# Antibody Fv variants against Helicobacter pylori UPF0150 protein jhp_0960

Target, jhp_0960: MLINAVIEKDENGYFAFVPFLKGCVSQGKSYEEALRNIKEAIELYLGDLEADELAFLSKKNSVIAPIEIAFA

Starting Fv, with each chain numbered sequentially: VH: EVQLVQSGAEVKKPGSSVKVSCKASGYTFKGNFVSWVRQAPGQGLEWMGVILPYFDLRNYAQKFQGRVTITADESTSTAYMELSSLRSEDTAVYYCARLKSGGHYLMDYWGQGTLVTVSS VL: NFMLTQPHSVSESPGKTVTISCTRSSGKISRRYVQWYQQRPGSAPTTVIYENSKRPSGVPDRFSGSIDSSSNSASLTISGLKTEDEADYYCQSARPSSLYIVFGGGTKLTVL

Predicted starting complex, target first:
Amino acid sequence: MLINAVIEKDENGYFAFVPFLKGCVSQGKSYEEALRNIKEAIELYLGDLEADELAFLSKKNSVIAPIEIAFA
Amino acid sequence: EVQLVQSGAEVKKPGSSVKVSCKASGYTFKGNFVSWVRQAPGQGLEWMGVILPYFDLRNYAQKFQGRVTITADESTSTAYMELSSLRSEDTAVYYCARLKSGGHYLMDYWGQGTLVTVSS
Amino acid sequence: NFMLTQPHSVSESPGKTVTISCTRSSGKISRRYVQWYQQRPGSAPTTVIYENSKRPSGVPDRFSGSIDSSSNSASLTISGLKTEDEADYYCQSARPSSLYIVFGGGTKLTVL
Repeated sequence: MLINAVIEKDENGYFAFVPFLKGCVSQGKSYEEALRNIKEAIELYLGDLEADELAFLSKKNSVIAPIEIAFA
Repeated sequence: EVQLVQSGAEVKKPGSSVKVSCKASGYTFKGNFVSWVRQAPGQGLEWMGVILPYFDLRNYAQKFQGRVTITADESTSTAYMELSSLRSEDTAVYYCARLKSGGHYLMDYWGQGTLVTVSS
Repeated sequence: NFMLTQPHSVSESPGKTVTISCTRSSGKISRRYVQWYQQRPGSAPTTVIYENSKRPSGVPDRFSGSIDSSSNSASLTISGLKTEDEADYYCQSARPSSLYIVFGGGTKLTVL
């Protein structure tokens, strides 16, 4: 099962979250640490779901689409 | 160094409200949960609720639903807990704690506690 | 939601070993982390075990944590008991998918 995460960098490190898993977040001092931590957070989140919730989630089809916007 | 510094003790009358502050320092405030826990004299720890400031995402223990409001101000790195319709059984020490992100839900840093006394 | 049940009190002599149980009422304890906190009178709680069995820096290795899937429980074990271990101990777990946290009722440890 593939799940999309967003990883943001700021001056203090990396923040990761999963858009359709409400409250599934993590942090890291590096991109790689944040990636490991969000993976663990996802596993704990999914482990708390009932079988029908997991089945529904695994059937979801989603994409990440970059949208170019021109600003003046 | 991570620190959570709470506002001072308060004495309140039944039926009023109290708002306790929790100023965070030494870590990225917006991406970490802040949880509120209380402890009545001689009693155990009681979880009240949580906020993730980044999304203004809140959840409360059922016992406090409708009476508690947890908020955060990112500009001052301060979380707040407001409890309304106070009763004598709300007399307790109120703690804020940082909840480690990543699904662990470890309260790894605690504020010093704020005593709220509710008496006529 | 769920409950965590601890004995109200335990006691044991210095140098001996004590085990404090923490039983989860619903949902598998093995699928969620259990934390253990120590609290002395007048102080905020401090972590003695996190992620079921890990010790924070500064916590002696005589503190250990474990999970028993068959009884759906966690245990805090303190070996080589010292008088300074006399405190209240709380287990804590959560429902990660619902941002819901539960403490056990607490256990008063007396070192006789």

All structures and binding outcomes here were computed, and none was checked by experiment.

## The heavy-chain loops and the target's strands

The first candidate carried H:G103->F in CDR-H3 (H: and L: mark the binder's heavy and light chains, and target residues have no prefix). The glycine had only grazed V25 on a target strand and A41 and L44 on a helix. Predicted binding was reduced, so the starting design remained the incumbent. The phenylalanine lay against E40 and A41, while V25 lost its backbone hydrogen bond with H:G102 and its contacts with H:F33 and H:S101. The ring probably needed more room than the site offered and displaced the loop.

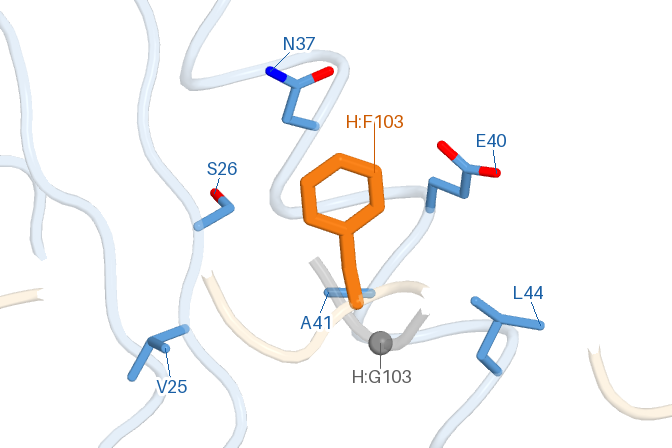
H:G103->F near V25, E40, A41 and L44, with the old side chain in gray, the new one in orange and target residues in blue. Only one of the repeated predictions is pictured each time, with dashes for its possible hydrogen bonds; the discussion ignores those that don't recur across predictions.

H:G102->M + L:R31->L changed the glycine that paired backbone to backbone with V25 and a CDR-L1 arginine that hydrogen-bonded to the backbone of G47. The pair left predicted binding unchanged. Both bonds disappeared, as did those from H:N32 to Q27 and H:H104 to E40. The methionine reached S26 and N37, and the leucine only brushed L44. New packing may have offset the lost polar contacts.

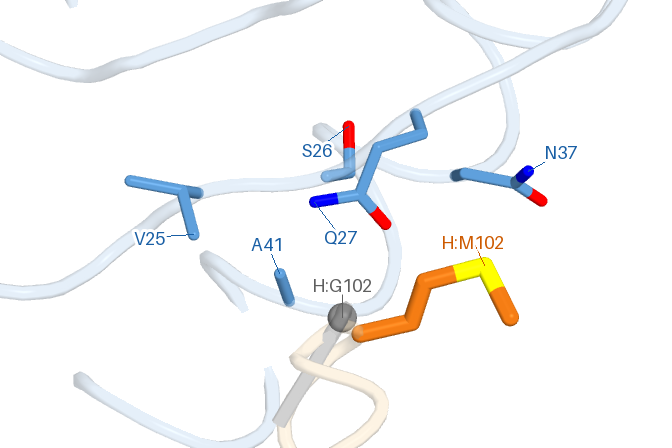
H:G102->M beside target V25, S26, Q27 and N37.

In H:Y54->F + H:G103->Y, a CDR-H2 tyrosine that bonded to E8 and rested on F15 was mutated along with the glycine near V25, A41 and L44. Predicted binding was greatly reduced. H:F54 kept F15 but had no hydroxyl for E8. H:Y103 pressed against N37, E40, A41 and L44 and hydrogen-bonded to E40, while H:F33 and H:S101 again came off V25. Bulk at H:103 was the likelier cause, given the first candidate, although this pair did not separate the two effects.

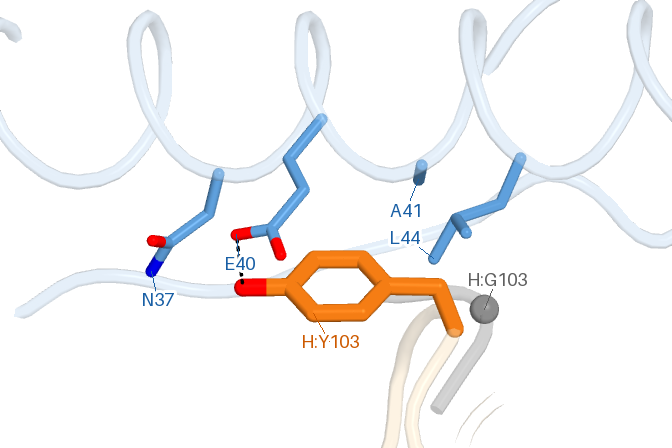
H:G103->Y facing target helix residues N37, E40, A41 and L44.

H:G31->F + H:S101->L replaced a CDR-H1 glycine whose backbone bonded to Q27 and a CDR-H3 serine that touched V25. There was no appreciable change in predicted binding. The new ring met F15 and the leucine settled on S26 and Q27, but the hydrogen bonds from H:N32 to Q27 and H:G102 to V25 were lost. Gains and losses may have cancelled.

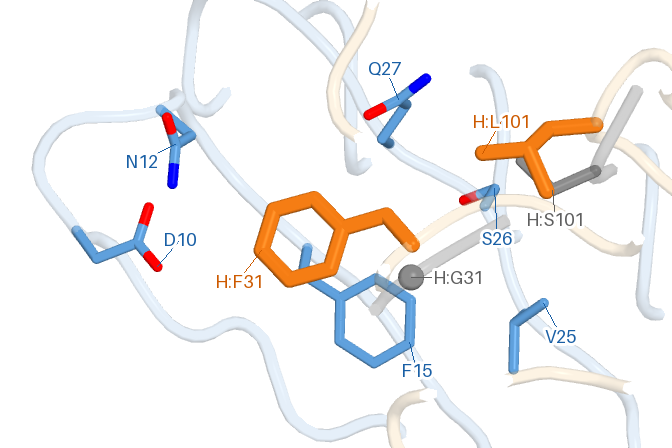
H:G31->F + H:S101->L with target F15, V25, S26 and Q27.

H:N32->T altered the CDR-H1 asparagine that hydrogen-bonded to Q27. This mutation reduced predicted binding. Threonine still bonded to Q27 and also lay against it, but the backbone bonds from H:G31 to Q27 and H:G102 to V25 both went. A side chain that branches next to the backbone may have distorted CDR-H1. Loss of the V25 bond alone was a poor explanation, since other candidates had shed it at no net cost.

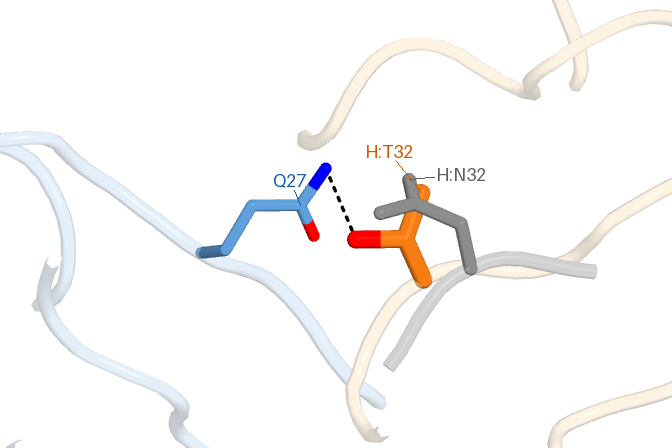
H:N32->T next to target Q27.

With H:Y54->A, the ring on F15 and the hydroxyl bonded to E8 were both removed. Predicted binding stayed about level. Alanine still touched F15, H:F33 gained contact with G23, and L:R32 bonded to the backbone of D48. The E8 bond appeared dispensable, which strengthened the case against H:G103->Y in the earlier pair.

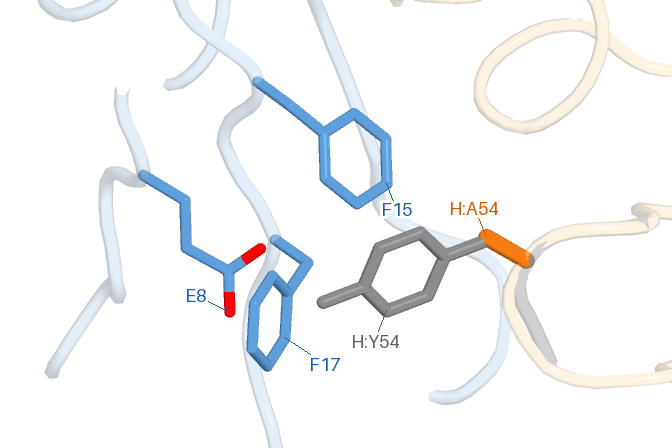
H:Y54->A near target E8, F15 and F17.

H:N32->Q lengthened the amide side chain bonded to Q27 by a methylene group. Predicted binding was unchanged. Glutamine preserved the hydrogen bond and added packing with Q27. Because threonine had made the same contacts and fared worse, side-chain shape seemed to matter more here than the bond itself.

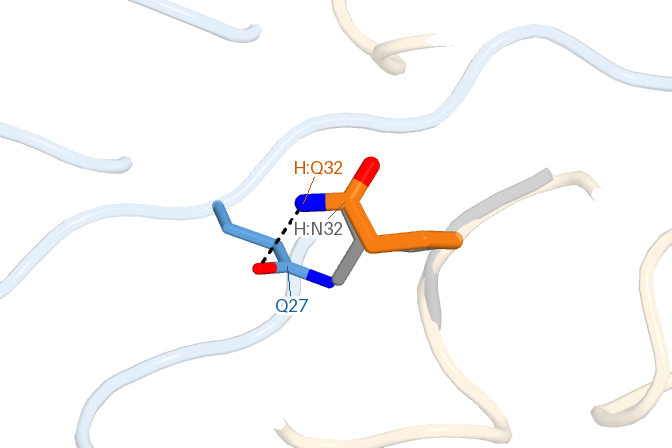
H:N32->Q alongside target Q27.

## The light chain at the helix, and CDR-H1 and CDR-H2 near F15

L:P96->V exchanged a CDR-L3 proline that sat against L44 and D48. The candidate matched the incumbent in predicted binding. Valine kept both contacts, added Y45 and formed a backbone hydrogen bond to D48, while the bonds from H:N32 to Q27 and L:R31 to G47 dropped out. Either compact nonpolar residue apparently suited this face of the helix.

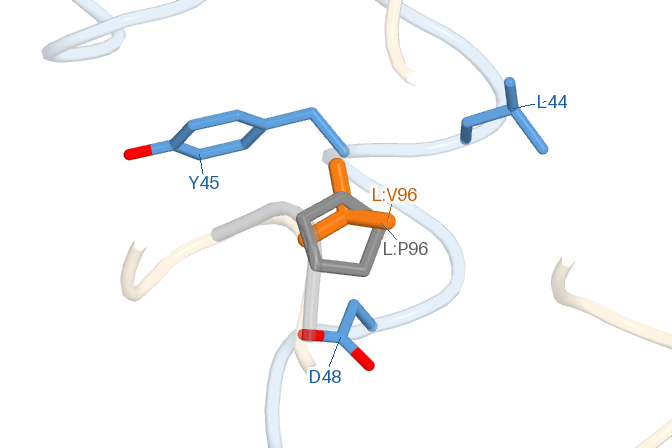
L:P96->V against target L44, Y45 and D48.

H:G31->H + H:F33->Y changed the glycine whose backbone bonded to Q27 and the phenylalanine resting on V25. Predicted binding improved slightly, and this candidate became the incumbent. Histidine reached F15, while tyrosine retained V25 and hydrogen-bonded to the backbone of G23. Elsewhere, H:S101 gained a bond to Q27 and L:R31 lost its bond to G47. Either the added ring or the added hydroxyl could have helped, and neither was tested alone.

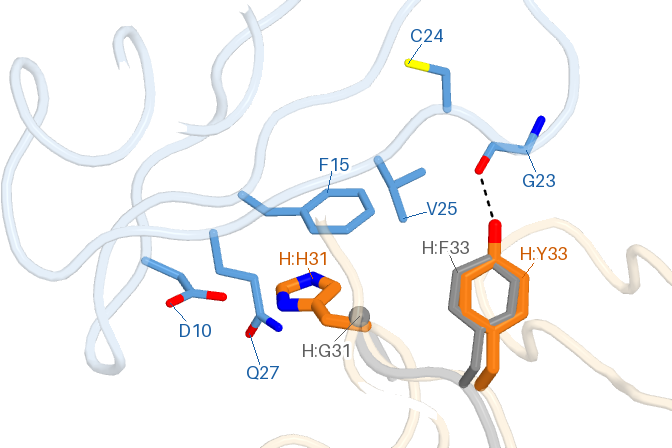
H:G31->H + H:F33->Y with target F15, G23, V25 and Q27.

On that background, L:R31->H replaced an arginine that now only skimmed L44 and G47. Predicted binding did not shift. Histidine restored a hydrogen bond to the G47 backbone, and H:L57 lost touch with K22. With arginine, leucine and histidine all tolerated, this position probably contributed little.

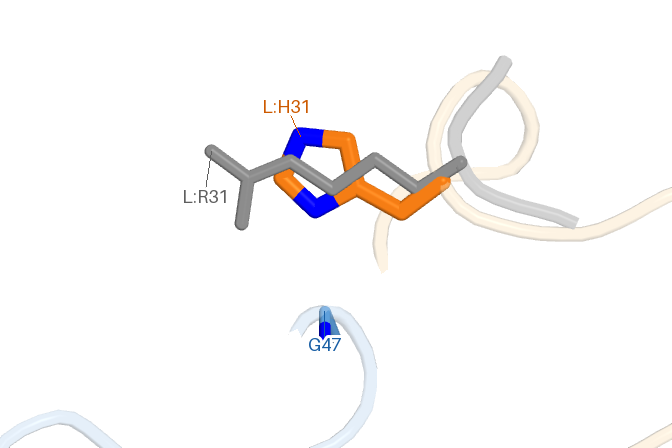
L:R31->H beside target G47.

L:P96->V was then applied to the new incumbent, where the proline still contacted L44 and D48. Once again predicted binding was unchanged. Valine covered L44 and Y45, but D48 lost its salt bridge with L:R95 and its bond to the L:S97 backbone. The mutation seemed to trade contacts along the helix without a net gain.

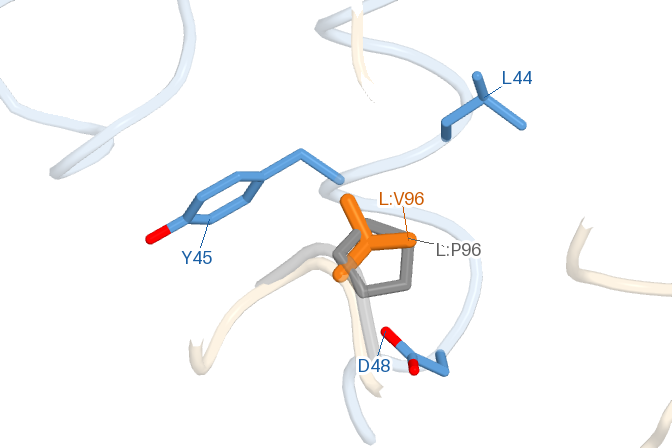
L:P96->V near target helix residues L44, Y45 and D48.

H:Y54->F + L:R32->S took the E8-bonded hydroxyl off the ring beside F15 and removed an arginine that lay against D48 in a salt bridge. Predicted binding held steady. Phenylalanine contacted F15 and F17, and serine made only glancing contact with L44. L:R95 gained a bond to the D48 backbone, so CDR-L3 may have been enough to satisfy that acidic residue.

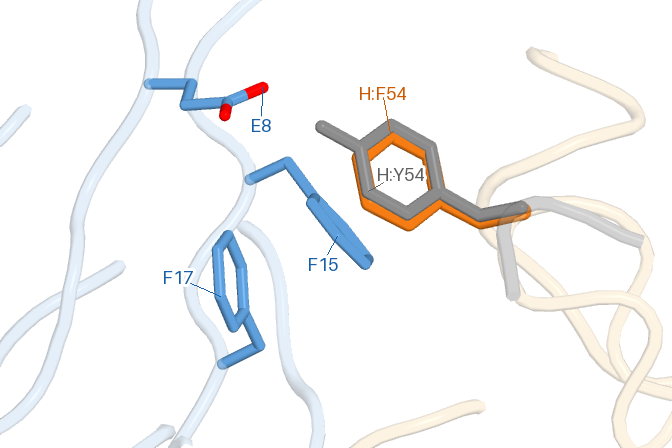
H:Y54->F among target E8, F15 and F17.

H:H31->Y + L:R32->S combined the same removal of a D48 salt bridge with a larger ring in place of the histidine on F15. The result was no change in predicted binding. Tyrosine hydrogen-bonded to D10 and touched N12, F15 and Q27, whereas serine had no lasting contact with the target. A small gain at one site could have masked a small loss at the other.

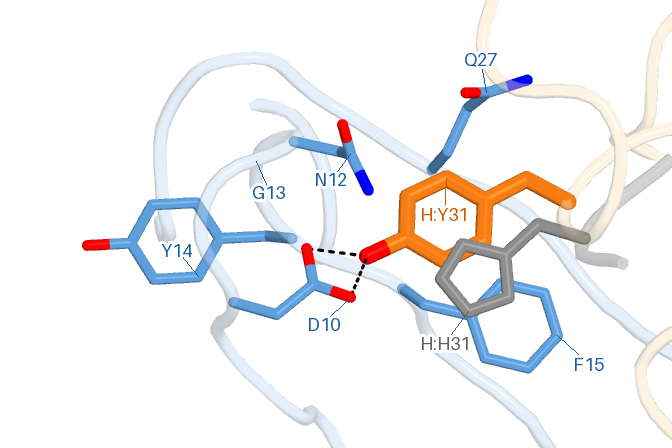
H:H31->Y with target D10, N12, F15 and Q27.

L:P96->N put a polar amide where proline met L44 and D48. Predicted binding remained about that of the incumbent. Asparagine stayed against L44 and bonded to D48 through its backbone, while the L:R95 salt bridge to D48 was lost. As the valine candidates had also suggested, the proline ring did not seem to be required.

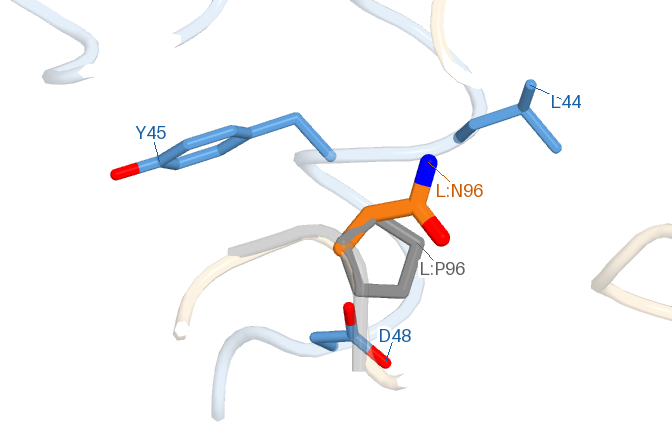
L:P96->N facing target L44, Y45 and D48.

## CDR-H1, the D10 loop and Q27

H:H31->W enlarged the histidine that rested on F15. Predicted binding improved, and the tryptophan was carried forward with H:Y33. The new residue spread across D10, N12, G13, Y14, F15 and Q27, and the neighboring H:K30 formed a salt bridge with D10. As a single mutation, this tied the gain to H:31. The broad, flat indole probably covered the target's loop and adjoining strand more fully than a smaller ring could.

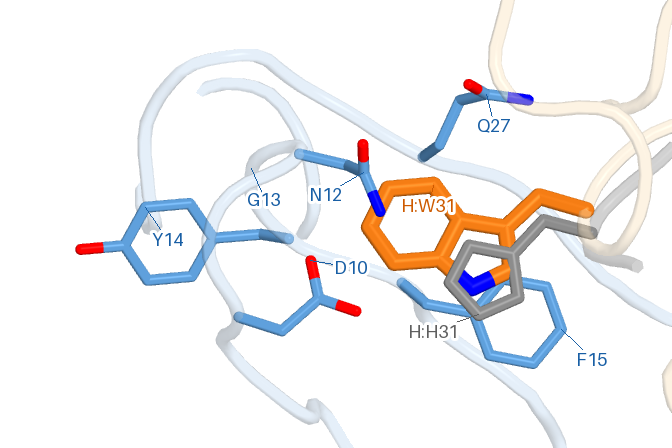
H:H31->W with target D10, N12, G13, Y14, F15 and Q27.

H:K30->Y replaced the lysine in that D10 salt bridge. It left predicted binding where it was. Tyrosine hydrogen-bonded to D10 instead and H:T28 bonded to N12, while H:F55 came away from F15 and H:L57 from K22. A neutral donor apparently served D10 about as well as a positive charge, as is plausible where water competes for charged groups.

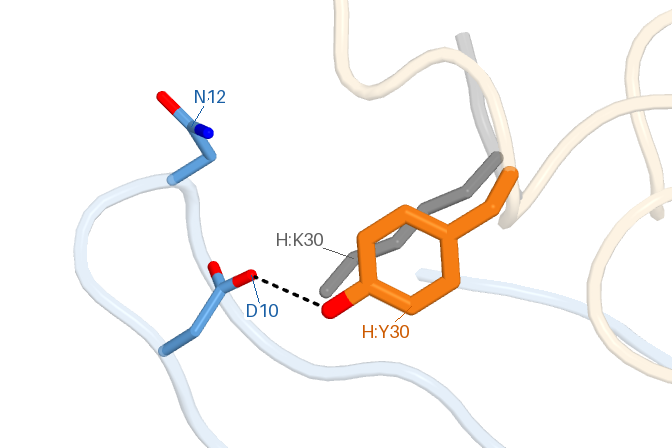
H:K30->Y near target loop residues D10 and N12.

H:N32->Y swapped the asparagine hydrogen-bonded to Q27 for an aromatic residue. A slight improvement in predicted binding made this the new incumbent. Tyrosine lay against Q27 without the hydrogen bond. H:T28 now bonded to D10 and N12, although the H:K30 salt bridge and the contact between H:W31 and N12 were lost. The gain may have come from the ring covering Q27 or from the resettled loop. Like asparagine and glutamine, tyrosine lacks threonine's branch next to the backbone.

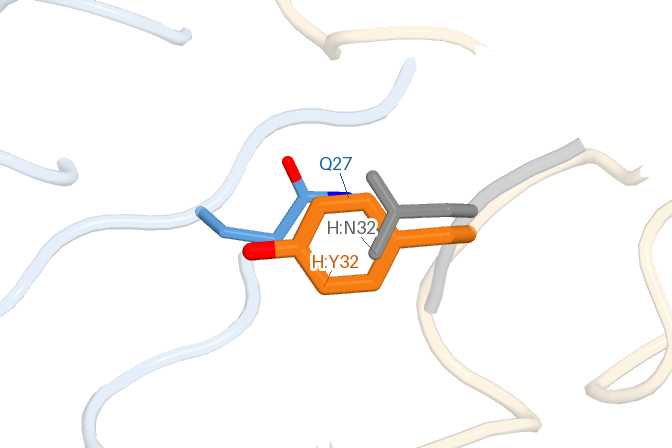
H:N32->Y beside target Q27.

H:W31->Y shrank the ring system that by then contacted K9, D10, G13, Y14 and F15, on a residue whose backbone bonded to Q27. Predicted binding was slightly reduced, and tryptophan was retained. Tyrosine kept D10, F15 and the Q27 bond and added a hydrogen bond to E8, but it gave up K9, G13 and Y14. Surface coverage seemed to be worth more here than an extra polar contact.

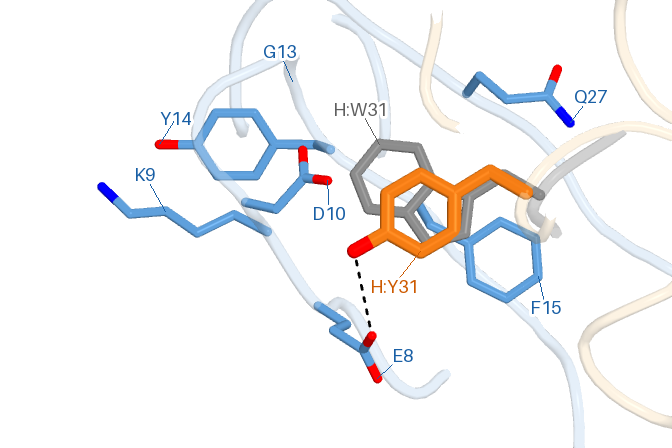
H:W31->Y with target E8, K9, D10, G13, Y14 and F15.

## The whole interface

The best design overall carried H:G31->W + H:N32->Y + H:F33->Y, all in CDR-H1. Its predicted binding was greatly improved over the start, and its interface was modelled with confidence.

Final Fv: VH: EVQLVQSGAEVKKPGSSVKVSCKASGYTFKWYYVSWVRQAPGQGLEWMGVILPYFDLRNYAQKFQGRVTITADESTSTAYMELSSLRSEDTAVYYCARLKSGGHYLMDYWGQGTLVTVSS VL: NFMLTQPHSVSESPGKTVTISCTRSSGKISRRYVQWYQQRPGSAPTTVIYENSKRPSGVPDRFSGSIDSSSNSASLTISGLKTEDEADYYCQSARPSSLYIVFGGGTKLTVL

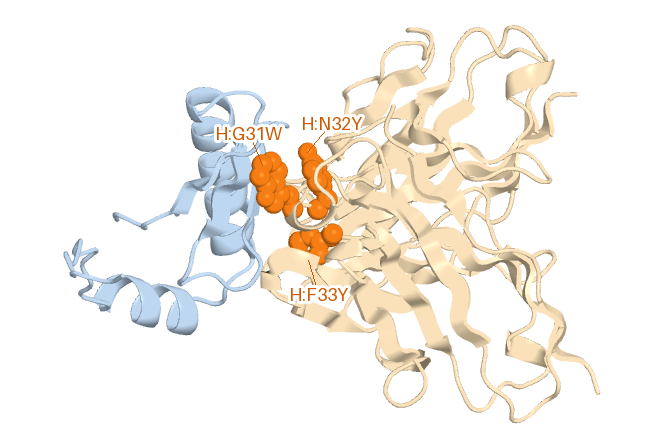
The final complex, with the target in pale blue, the binder in pale orange and side chains that differ from the start as orange spheres.

Against this target, the predictions favored an aromatic CDR-H1 over the strands and nearby loops. The clearest preference was for tryptophan at H:31, covering K9, D10 and G13 through F15. Tyrosine at H:32, against Q27, added a little. Tyrosine at H:33 reached both V25 and the G23 backbone, though its own share was never isolated. CDR-H2 supplied nonpolar contacts with F15, F17 and V25, yet H:54 tolerated even alanine.

Along the helix, the favored models placed L:Y33 against E40 and L44 and surrounded D48 with L:R32, L:R95, L:P96 and L:S97. Positive charges and hydrogen-bond donors suited that acidic residue, but substitutions at L:31, L:32 and L:96 brought no clear gain or loss.

The predictions argued against threonine at H:32 and against large aromatic rings at H:103, where glycine was preferred, probably because it let CDR-H3 sit close to V25. Each of those mutations made new contacts of its own while its neighbors lost theirs, so a side chain was best judged by its effect on the whole loop.